Mutating a minibinder against a bacterial response regulatory domain-containing protein

The target was a bacterial response regulatory domain-containing protein.

Target sequence: MAKVLFIDDRLDEVIRQWQSSGCASNHELLPLEPFDSIERTCQMVNTFEPDVILIGYGLGKPDITGADVIRSLHEGGYSGYIIANSGSGTEQFNRAGVEIDGTANRSPRDLQKVVNNLTERRREK

Starting binder sequence: NSFSKRQYRIMLRFIKRIADRYGLEEMFARIEAELAEDIDDEDVRFDKALSALQELMRKARELRQ

Modelled complex:
């Protein structure tokens, strides 16, 4: 069972995709709208301690990208998996100099595969 | 918009679901009583939701042994 934090400005879409993916029967989701304050996002992450963070590059805010959030999380010691949930692909994150562990498209099937594969790898540790 | 009323409701539902999974109905009753008010102040909403999540995650960790 994995704890998943899904940071996205389209909460209804996130929740529908999660329910359609079949992940809800085995994993816990906390959907989180992007905050204006990266510090508050980090506090939530430190409290929830997710195994996987799903995050897009564009967060619907002019001053904050997913890369800014990721950078702050790494500086704060987050050690879980980070999966880009972006139609733009991984290139924007690479240009921003942040590392990610993989990508997921906005499809329920792809989301299920990514989450299950990561939890399998963690269990084998 | 630091912490919307919608996000607050999502947090309450999440907390309830986890409490139900671990049989923590008494803990949820205390949390619900603290969070039941319609809170207009975004900063107060965030602080209360974060504190409730902290309590939940601490207790869930104890039960996972």
């Amino acid at each position: 069972m994995a704890k998943v934090l899904f940071i996205d400005d389209r909460l209804d879409e996130v929740i529908r995709q999660w329910q359609s993916s079949g992940c809800a029967s085995n994993h816990e989701l906390l959907p989180l709208e992007p905050f204006d304050s990266i510090e508050r996002t980090c506090q939530m992450v430190n409290t929830f301690e997710p195994d996987v963070i799903l995050i897009g590059y564009g967060l619907g805010k002019p001053d904050i990208t997913g890369a800014d959030v990721i950078r702050s999380l790494h500086e704060g010691g987050y050690s879980g998996y980070i999966i880009a949930n972006s139609g733009s692909g991984t290139e924007q994150f690479n240009r921003a100099g942040v590392e990610i562990d993989g990508t997921a498209n906005r499809s329920p099937r792809d989301l299920q595969k990514v989450v299950n594969n990561l939890t399998e790898r963690r269990r084998e540790k | 918009n630091s912490f919307s009323k919608r996000q607050y409701r999502i947090m309450l539902r999440f907390i309830k679901r986890i409490a139900d999974r671990y049989g923590l109905e008494e803990m949820f009753a205390r949390i619900e009583a603290e969070l039941a008010e319609d809170i207009d102040d975004e900063d107060v909403r965030f602080d209360k939701a974060l504190s409730a999540l902290q309590e939940l995650m601490r207790k869930a960790r104890e039960l996972r042994q």

All structures and binding outcomes here were computed, and none was tested by experiment.

The first mutant combined Ser2 to Asp, Phe3 to Trp, Arg6 to Lys and Ile18 to Lys, which appeared inconsequential for predicted binding. Trp3 reached beyond target Phe35 to Leu32 and Met44, and Lys18 formed a salt bridge with target Glu28. However, binder Arg17 lost its own bridge to Glu28, and position 2 lost its hydrogen bond to target Arg40. Gains and losses may have cancelled. The starting design remained the incumbent, the best so far.

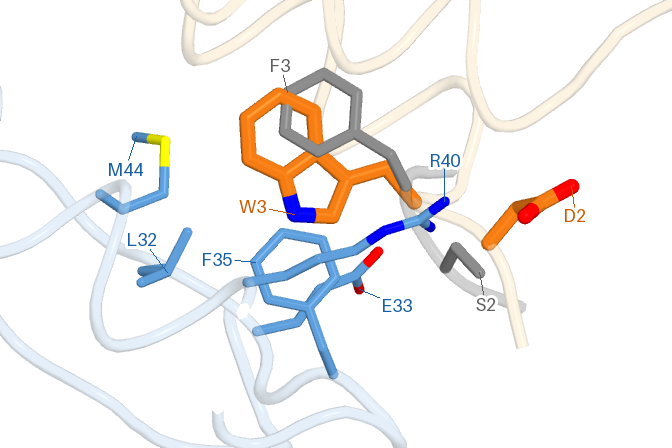
Phe3 to Trp and Ser2 to Asp near target Leu32, Phe35, Arg40 and Met44, with old side chains gray, new ones orange and target residues blue. Throughout, dashed lines are the polar contacts of just the one model drawn; the discussion ignores those that don't recur across predictions.

Leu53 to Trp, in helix 3, was modeled next and appeared to impair binding. Leucine had rested against target Thr47 and Phe48, whereas tryptophan only grazed target Met44, suggesting that the bulky ring could not settle into the same space.

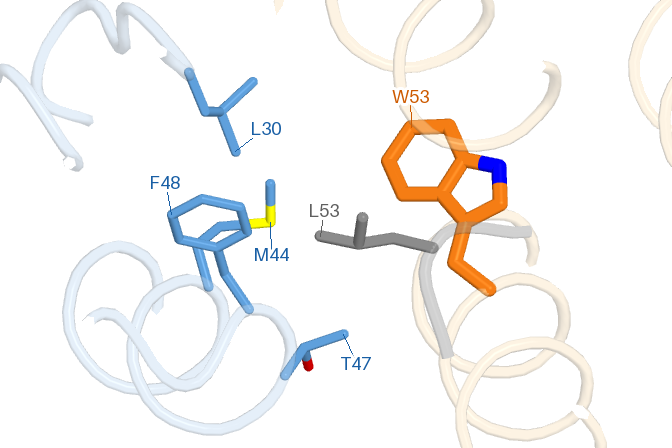
Leu53 to Trp beside target Met44, Thr47 and Phe48.

With Phe46 to Gln in place, predicted binding fell sharply. This helix 3 phenylalanine had lain against target Phe35, Arg40, Gln43 and Met44. Glutamine kept the first two and hydrogen-bonded to Arg40, which also gained a salt bridge from binder Asp47. These polar contacts apparently could not replace the ring's broad packing.

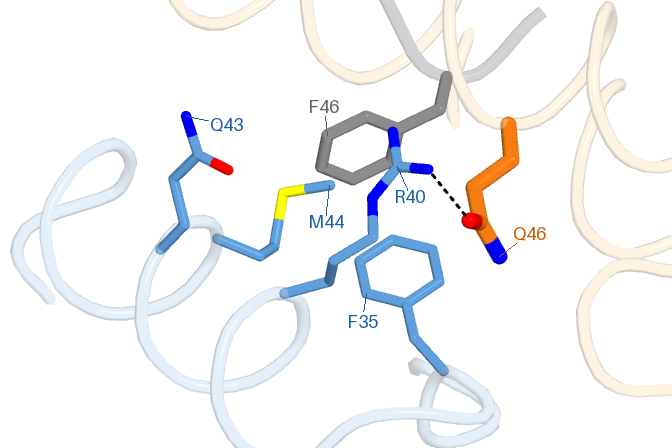
Phe46 to Gln among target Phe35, Arg40, Gln43 and Met44.

Gln7 to Ala with Phe46 to Asp appeared highly detrimental to predicted binding. Ala7 gave up hydrogen bonds to the backbone of target Pro31 and Glu33, Asp46 touched only target Phe35, and the binder shifted. A charge on a largely nonpolar patch was probably costly, though the two mutations' effects could not be separated.

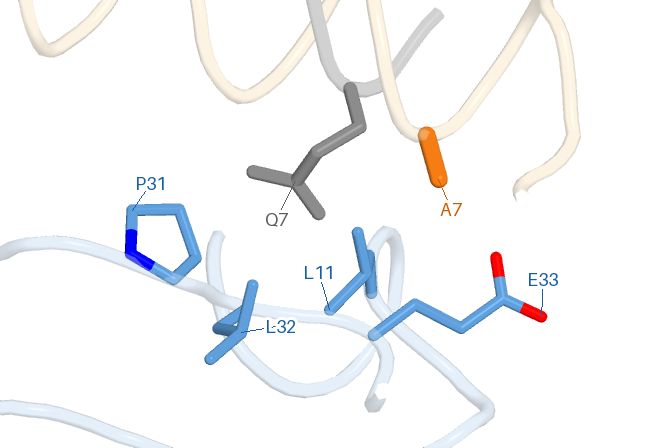
Gln7 to Ala near target Pro31, Leu32 and Glu33.

Modeling Arg6 to Met with Phe46 to Tyr suggested weaker binding. Met6 stayed against target Leu11 but lost the salt bridge to target Asp12. Tyr46 retained most of the ring's packing and hydrogen-bonded to target Gln43 and the Arg40 backbone. Either the lost bridge or the cost of drawing a hydroxyl out of water could have been responsible.

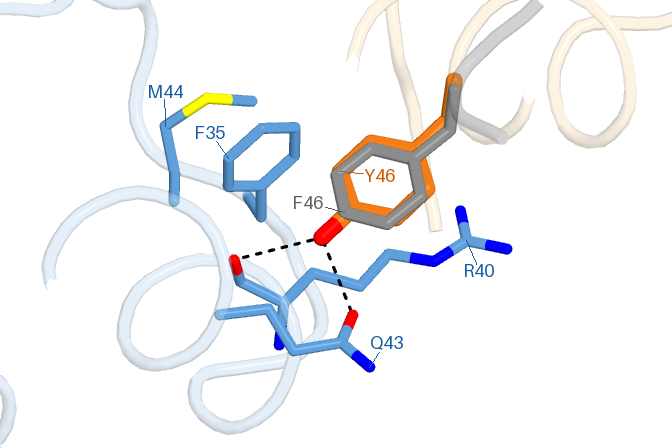
Phe46 to Tyr among target Phe35, Arg40, Gln43 and Met44.

With Ser2 to Thr in place, predicted binding stayed level. This loop residue exchanged a hydrogen bond to target Arg40 for packing against target Phe35 and Asp36, seemingly an even trade, and the mutation was not kept.

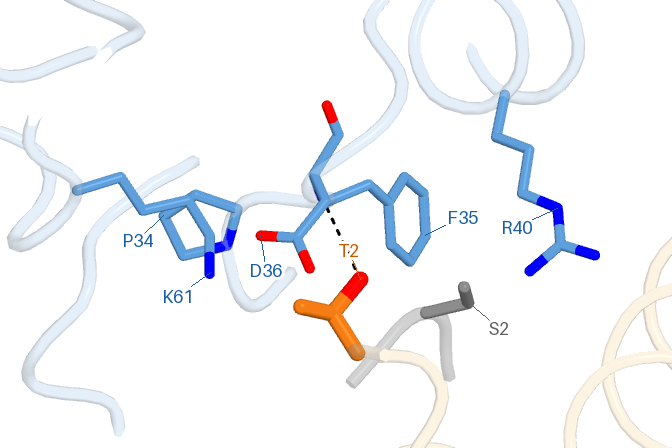
Ser2 to Thr near target Phe35, Asp36 and Arg40.

Gln7 to Asp, in helix 1, appeared beneficial to predicted binding. Glutamine had hydrogen-bonded to the backbone of target Pro31 and Glu33. Aspartate instead bonded to the backbone of target Asp36 and lay against Phe35 as the binder shifted. Binder Phe3 gained target Arg40 and binder Ile10 gained target Glu33, while binder Arg6 lost its bridge to target Asp12.

A carboxylate accepts backbone hydrogen bonds well, and the new arrangement apparently outweighed the like charges it brought together: binder Asp7 near target Asp36, and binder Arg6 near target Lys61. This mutant became the incumbent.

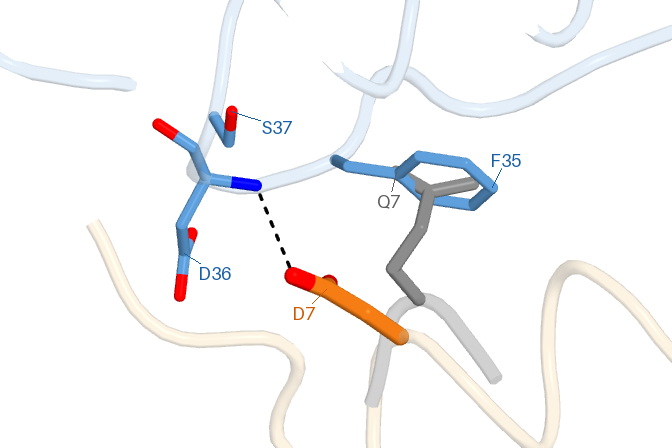
Gln7 to Asp near target Phe35, Asp36 and Ser37, with the old binder laid onto the new pose.

Lys5 to Pro and Glu42 to Pro were modeled together and appeared to enhance binding. Neither position had a lasting target contact before or after, so contacts did not explain the gain. Both lay at or near the start of a helix, where proline's rigidity may steady the backbone. Both were carried forward.

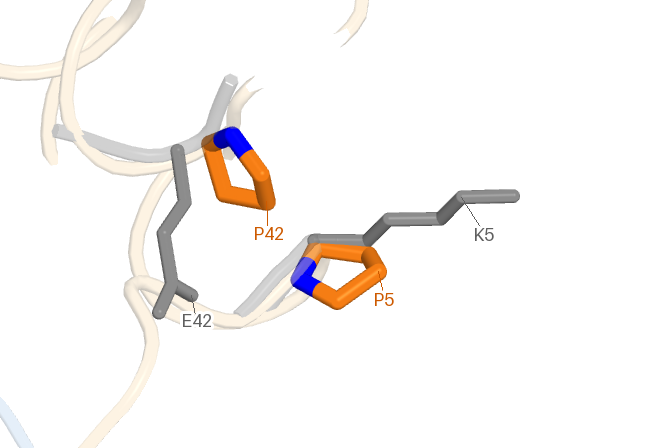
Glu42 to Pro and Lys5 to Pro, with no target residue close enough to draw.

With Met11 to Leu, Leu50 to Trp, Leu53 to Phe and Arg64 to Gln in place, predicted binding fell. Position 11 lost target Met44, position 50 lost target Thr47, and position 64 lost its salt bridge to target Glu28. Phe53 kept leucine's partners, target Met44 and Thr47. The larger rings reached no new partners, but no single mutation could be blamed.

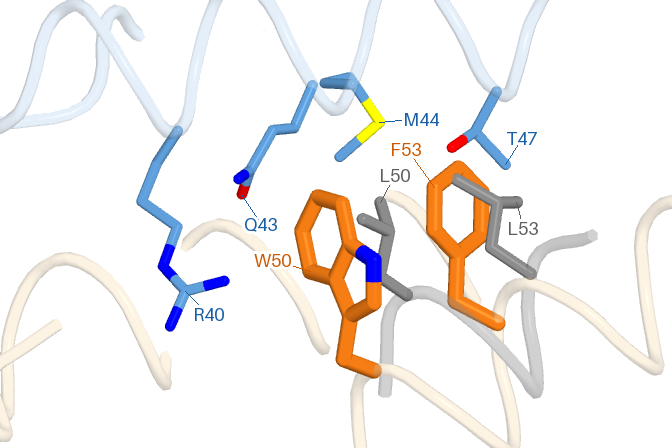
Leu50 to Trp and Leu53 to Phe beside target Gln43, Met44 and Thr47.

Asn1 to Ser with Tyr8 to Gln appeared detrimental to predicted binding. Position 1 lost its backbone hydrogen bond to target Arg40, while position 8 had no persistent target contact in either form. The lost bond may have mattered, or Tyr8 may have supported the binder's own structure.

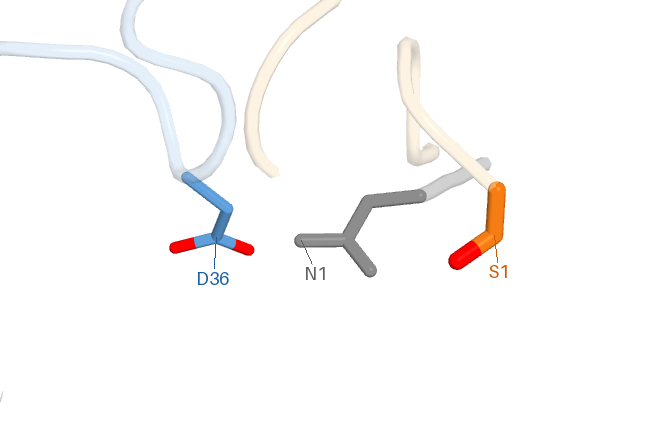
Asn1 to Ser near target Asp36.

A model combining Asn1 to Ser, Glu37 to Gln, Lys48 to Leu and Ala49 to Gly indicated stronger binding. Here Ser1 kept the backbone bond to target Arg40, so serine did not necessarily break it. The other mutated positions made no steady contact with the target, although binder Phe46 gained packing against target Met44. The benefit may have been indirect, and all four mutations entered the incumbent together.

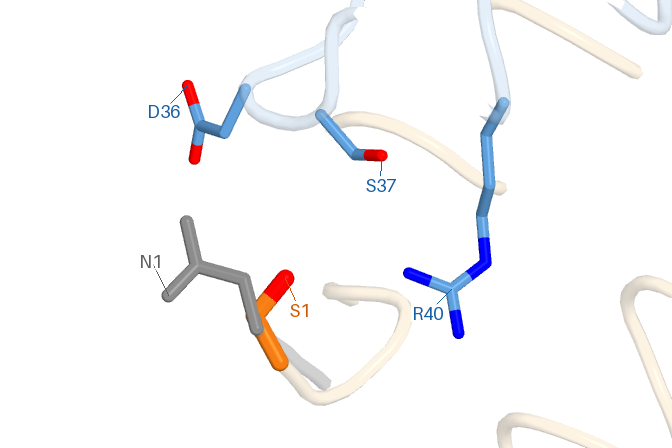
Asn1 to Ser near target Asp36, Ser37 and Arg40.

With Asp7 to Glu in place, predicted binding held about level. The longer acid kept aspartate's contacts and added a bond to the backbone of target Ser37 and a salt bridge to target Arg40. Binder Asp43 lost its bridge to that same arginine, and binder Met11 lost target Phe35, perhaps offsetting the gains. Asp7 stayed.

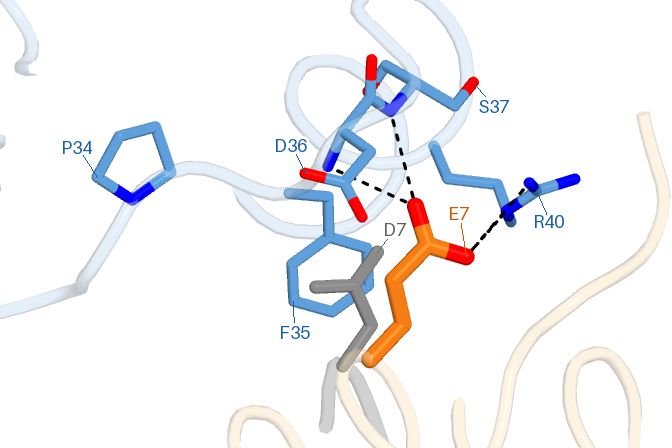
Asp7 to Glu near target Phe35, Asp36, Ser37 and Arg40.

Met11 to Glu, Tyr22 to Gln, Phe46 to Met and Met57 to Val together appeared severely detrimental to predicted binding. The mutant could not be placed reliably, so its contacts were unknown. In the incumbent, Met11 and Phe46 had both covered target Met44, Tyr22 had hydrogen-bonded to target Glu28, and Met57 had met target Phe48. Disturbing so much at once plausibly undid the interface.

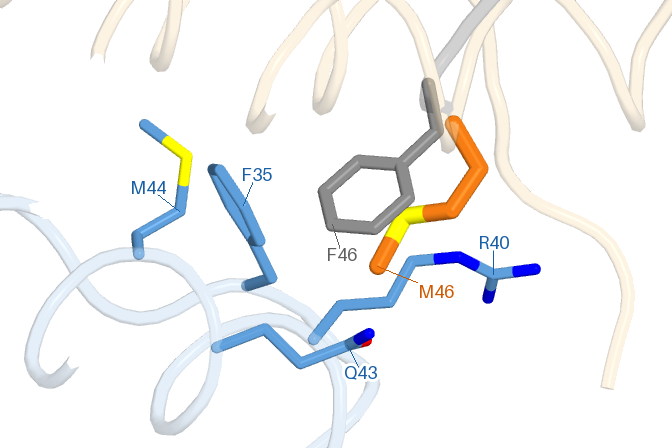
Phe46 to Met near target Phe35, Arg40, Gln43 and Met44, with the mutant laid onto the earlier design's pose.

Leu53 to Lys with Arg64 to Lys was predicted to impair binding. Lys53 still touched target Met44 but replaced packing against target Thr47 with hydrogen bonds. Lys64 lost the salt bridge to target Glu28, along with an unfavorable approach to target Lys3. Binder Ile18 also lost contact with target Leu30.

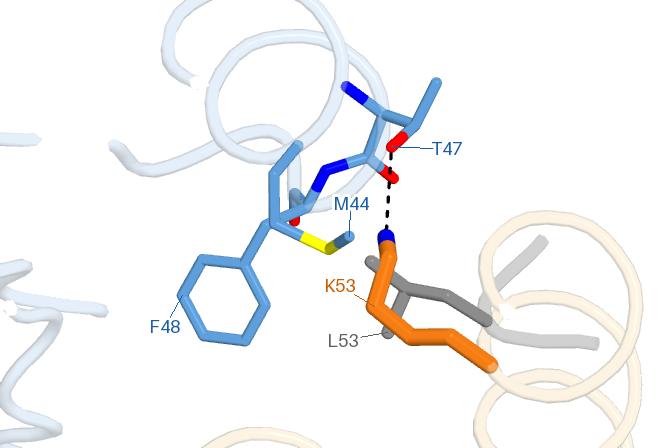
Leu53 to Lys beside target Met44, Thr47 and Phe48.

With Leu53 to Lys alone, predicted binding fell steeply. The same hydrogen bonds to target Thr47 formed, and binder Arg61 lost its salt bridge to target Glu49. The bonds probably did not repay the cost of partly burying a charge. Why the preceding double mutant suffered less was unclear.

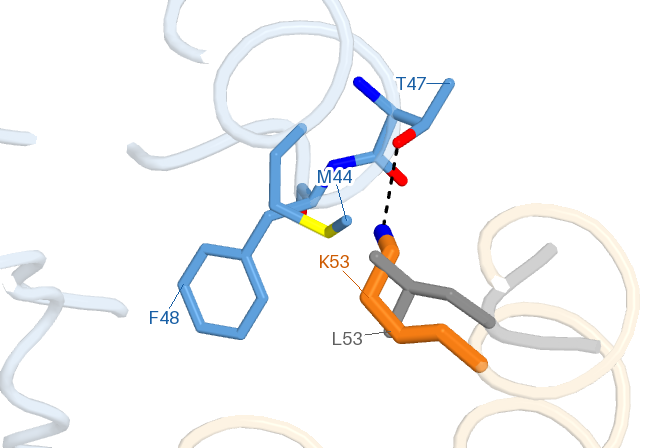
Leu53 to Lys with target Met44, Thr47 and Phe48.

Arg6 to Lys, Ile10 to Arg, Met57 to Gln and Arg64 to Ala appeared jointly neutral for predicted binding. Arg10 kept isoleucine's packing and bridged to target Asp36, but approached the positive target Lys61. Gln57 held onto target Phe48 and added hydrogen bonds to target Lys3 and the Thr47 backbone. Lys6 hardly reached the target, and the salt bridges from binder positions 61 and 64 disappeared. The changes seemingly balanced, and the incumbent stood.

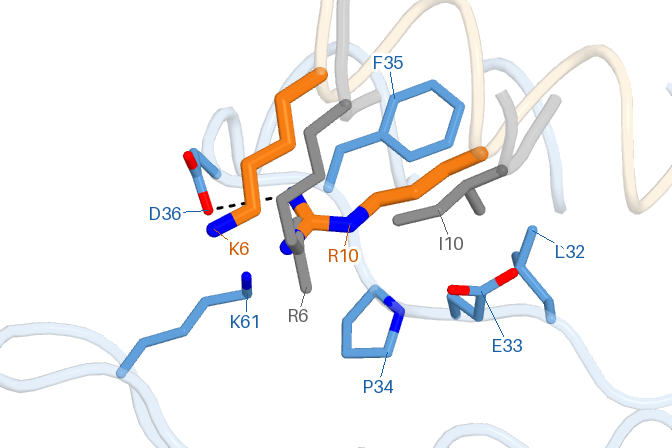
Ile10 to Arg and Arg6 to Lys near target Glu33, Phe35, Asp36 and Lys61.

Met11 to Ile, Phe14 to Lys, Arg17 to Thr and Arg64 to Lys were modeled together and appeared to impair binding greatly. No trustworthy complex emerged. Binder Phe14 had nestled among target Leu5, Leu30, Pro31, Leu32, Met44 and Phe48. Lysine in that hydrophobic pocket was a likely cause, although it was not tested alone.

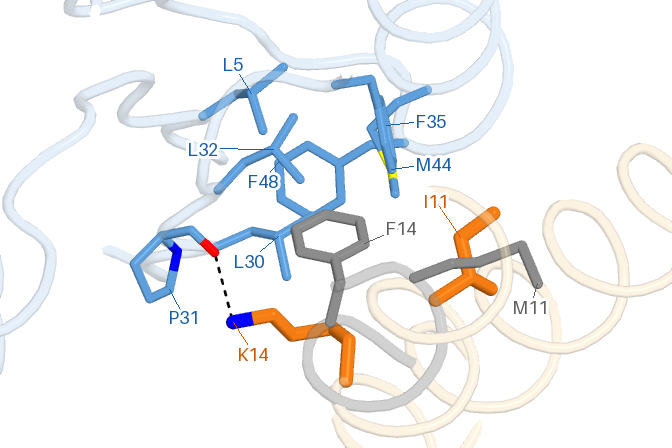
Phe14 to Lys and Met11 to Ile near target Leu5, Leu30, Leu32, Phe35, Met44 and Phe48.

With Arg6 to Lys and Arg17 to Gln in place, predicted binding was essentially unchanged. Lys6 gained a salt bridge to target Glu33 but remained near target Lys61, while Gln17 kept target Pro31 and lost Leu30. Neither mutation was retained.

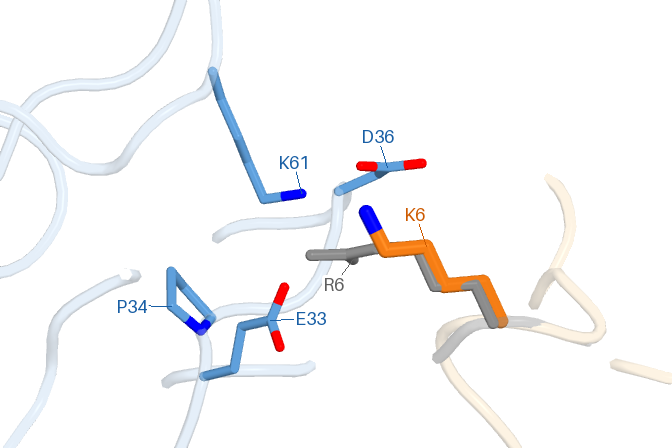
Arg6 to Lys near target Glu33, Asp36 and Lys61.

The best design overall carried Asn1 to Ser, Lys5 to Pro, Gln7 to Asp, Glu37 to Gln, Glu42 to Pro, Lys48 to Leu and Ala49 to Gly. Its interface was modeled with confidence, and its predicted binding was far better than that of the starting design.

Final binder sequence: SSFSPRDYRIMLRFIKRIADRYGLEEMFARIEAELAQDIDDPDVRFDLGLSALQELMRKARELRQ

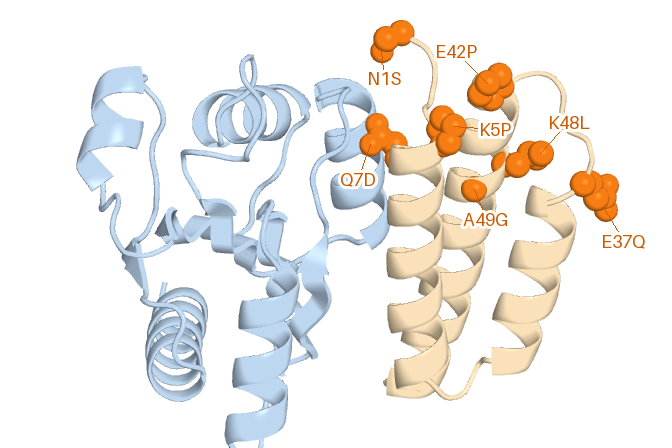
The whole final complex, with the target pale blue, the binder pale orange and side chains that differ from the start as orange spheres.

The predictions favored a binder with a hydrophobic center. On helix 1, Phe14 occupied the pocket around target Leu30, Leu32 and Phe48, flanked by binder Met11 and Ile18. On helix 3, Phe46, Leu50 and Leu53 covered the target helix from Arg40 to Thr47. Single mutations supported phenylalanine at 46 and leucine at 53, whereas the evidence for positions 11, 14 and 50 came only from combinations.

Around that center, the predictions favored an acid at binder position 7, either aspartate or glutamate, bonding to the backbone of target Asp36. They also favored the paired prolines near the helix starts, outside the contact surface. Complementary charges lined the rim, where binder Arg13, Asp43, Arg61 and Arg64 met target Glu33, Arg40, Glu49 and Glu28, respectively, though rim contacts could often be traded. The changes to avoid were charged or polar replacements in the center, even those that added hydrogen bonds, and an oversized ring at position 53.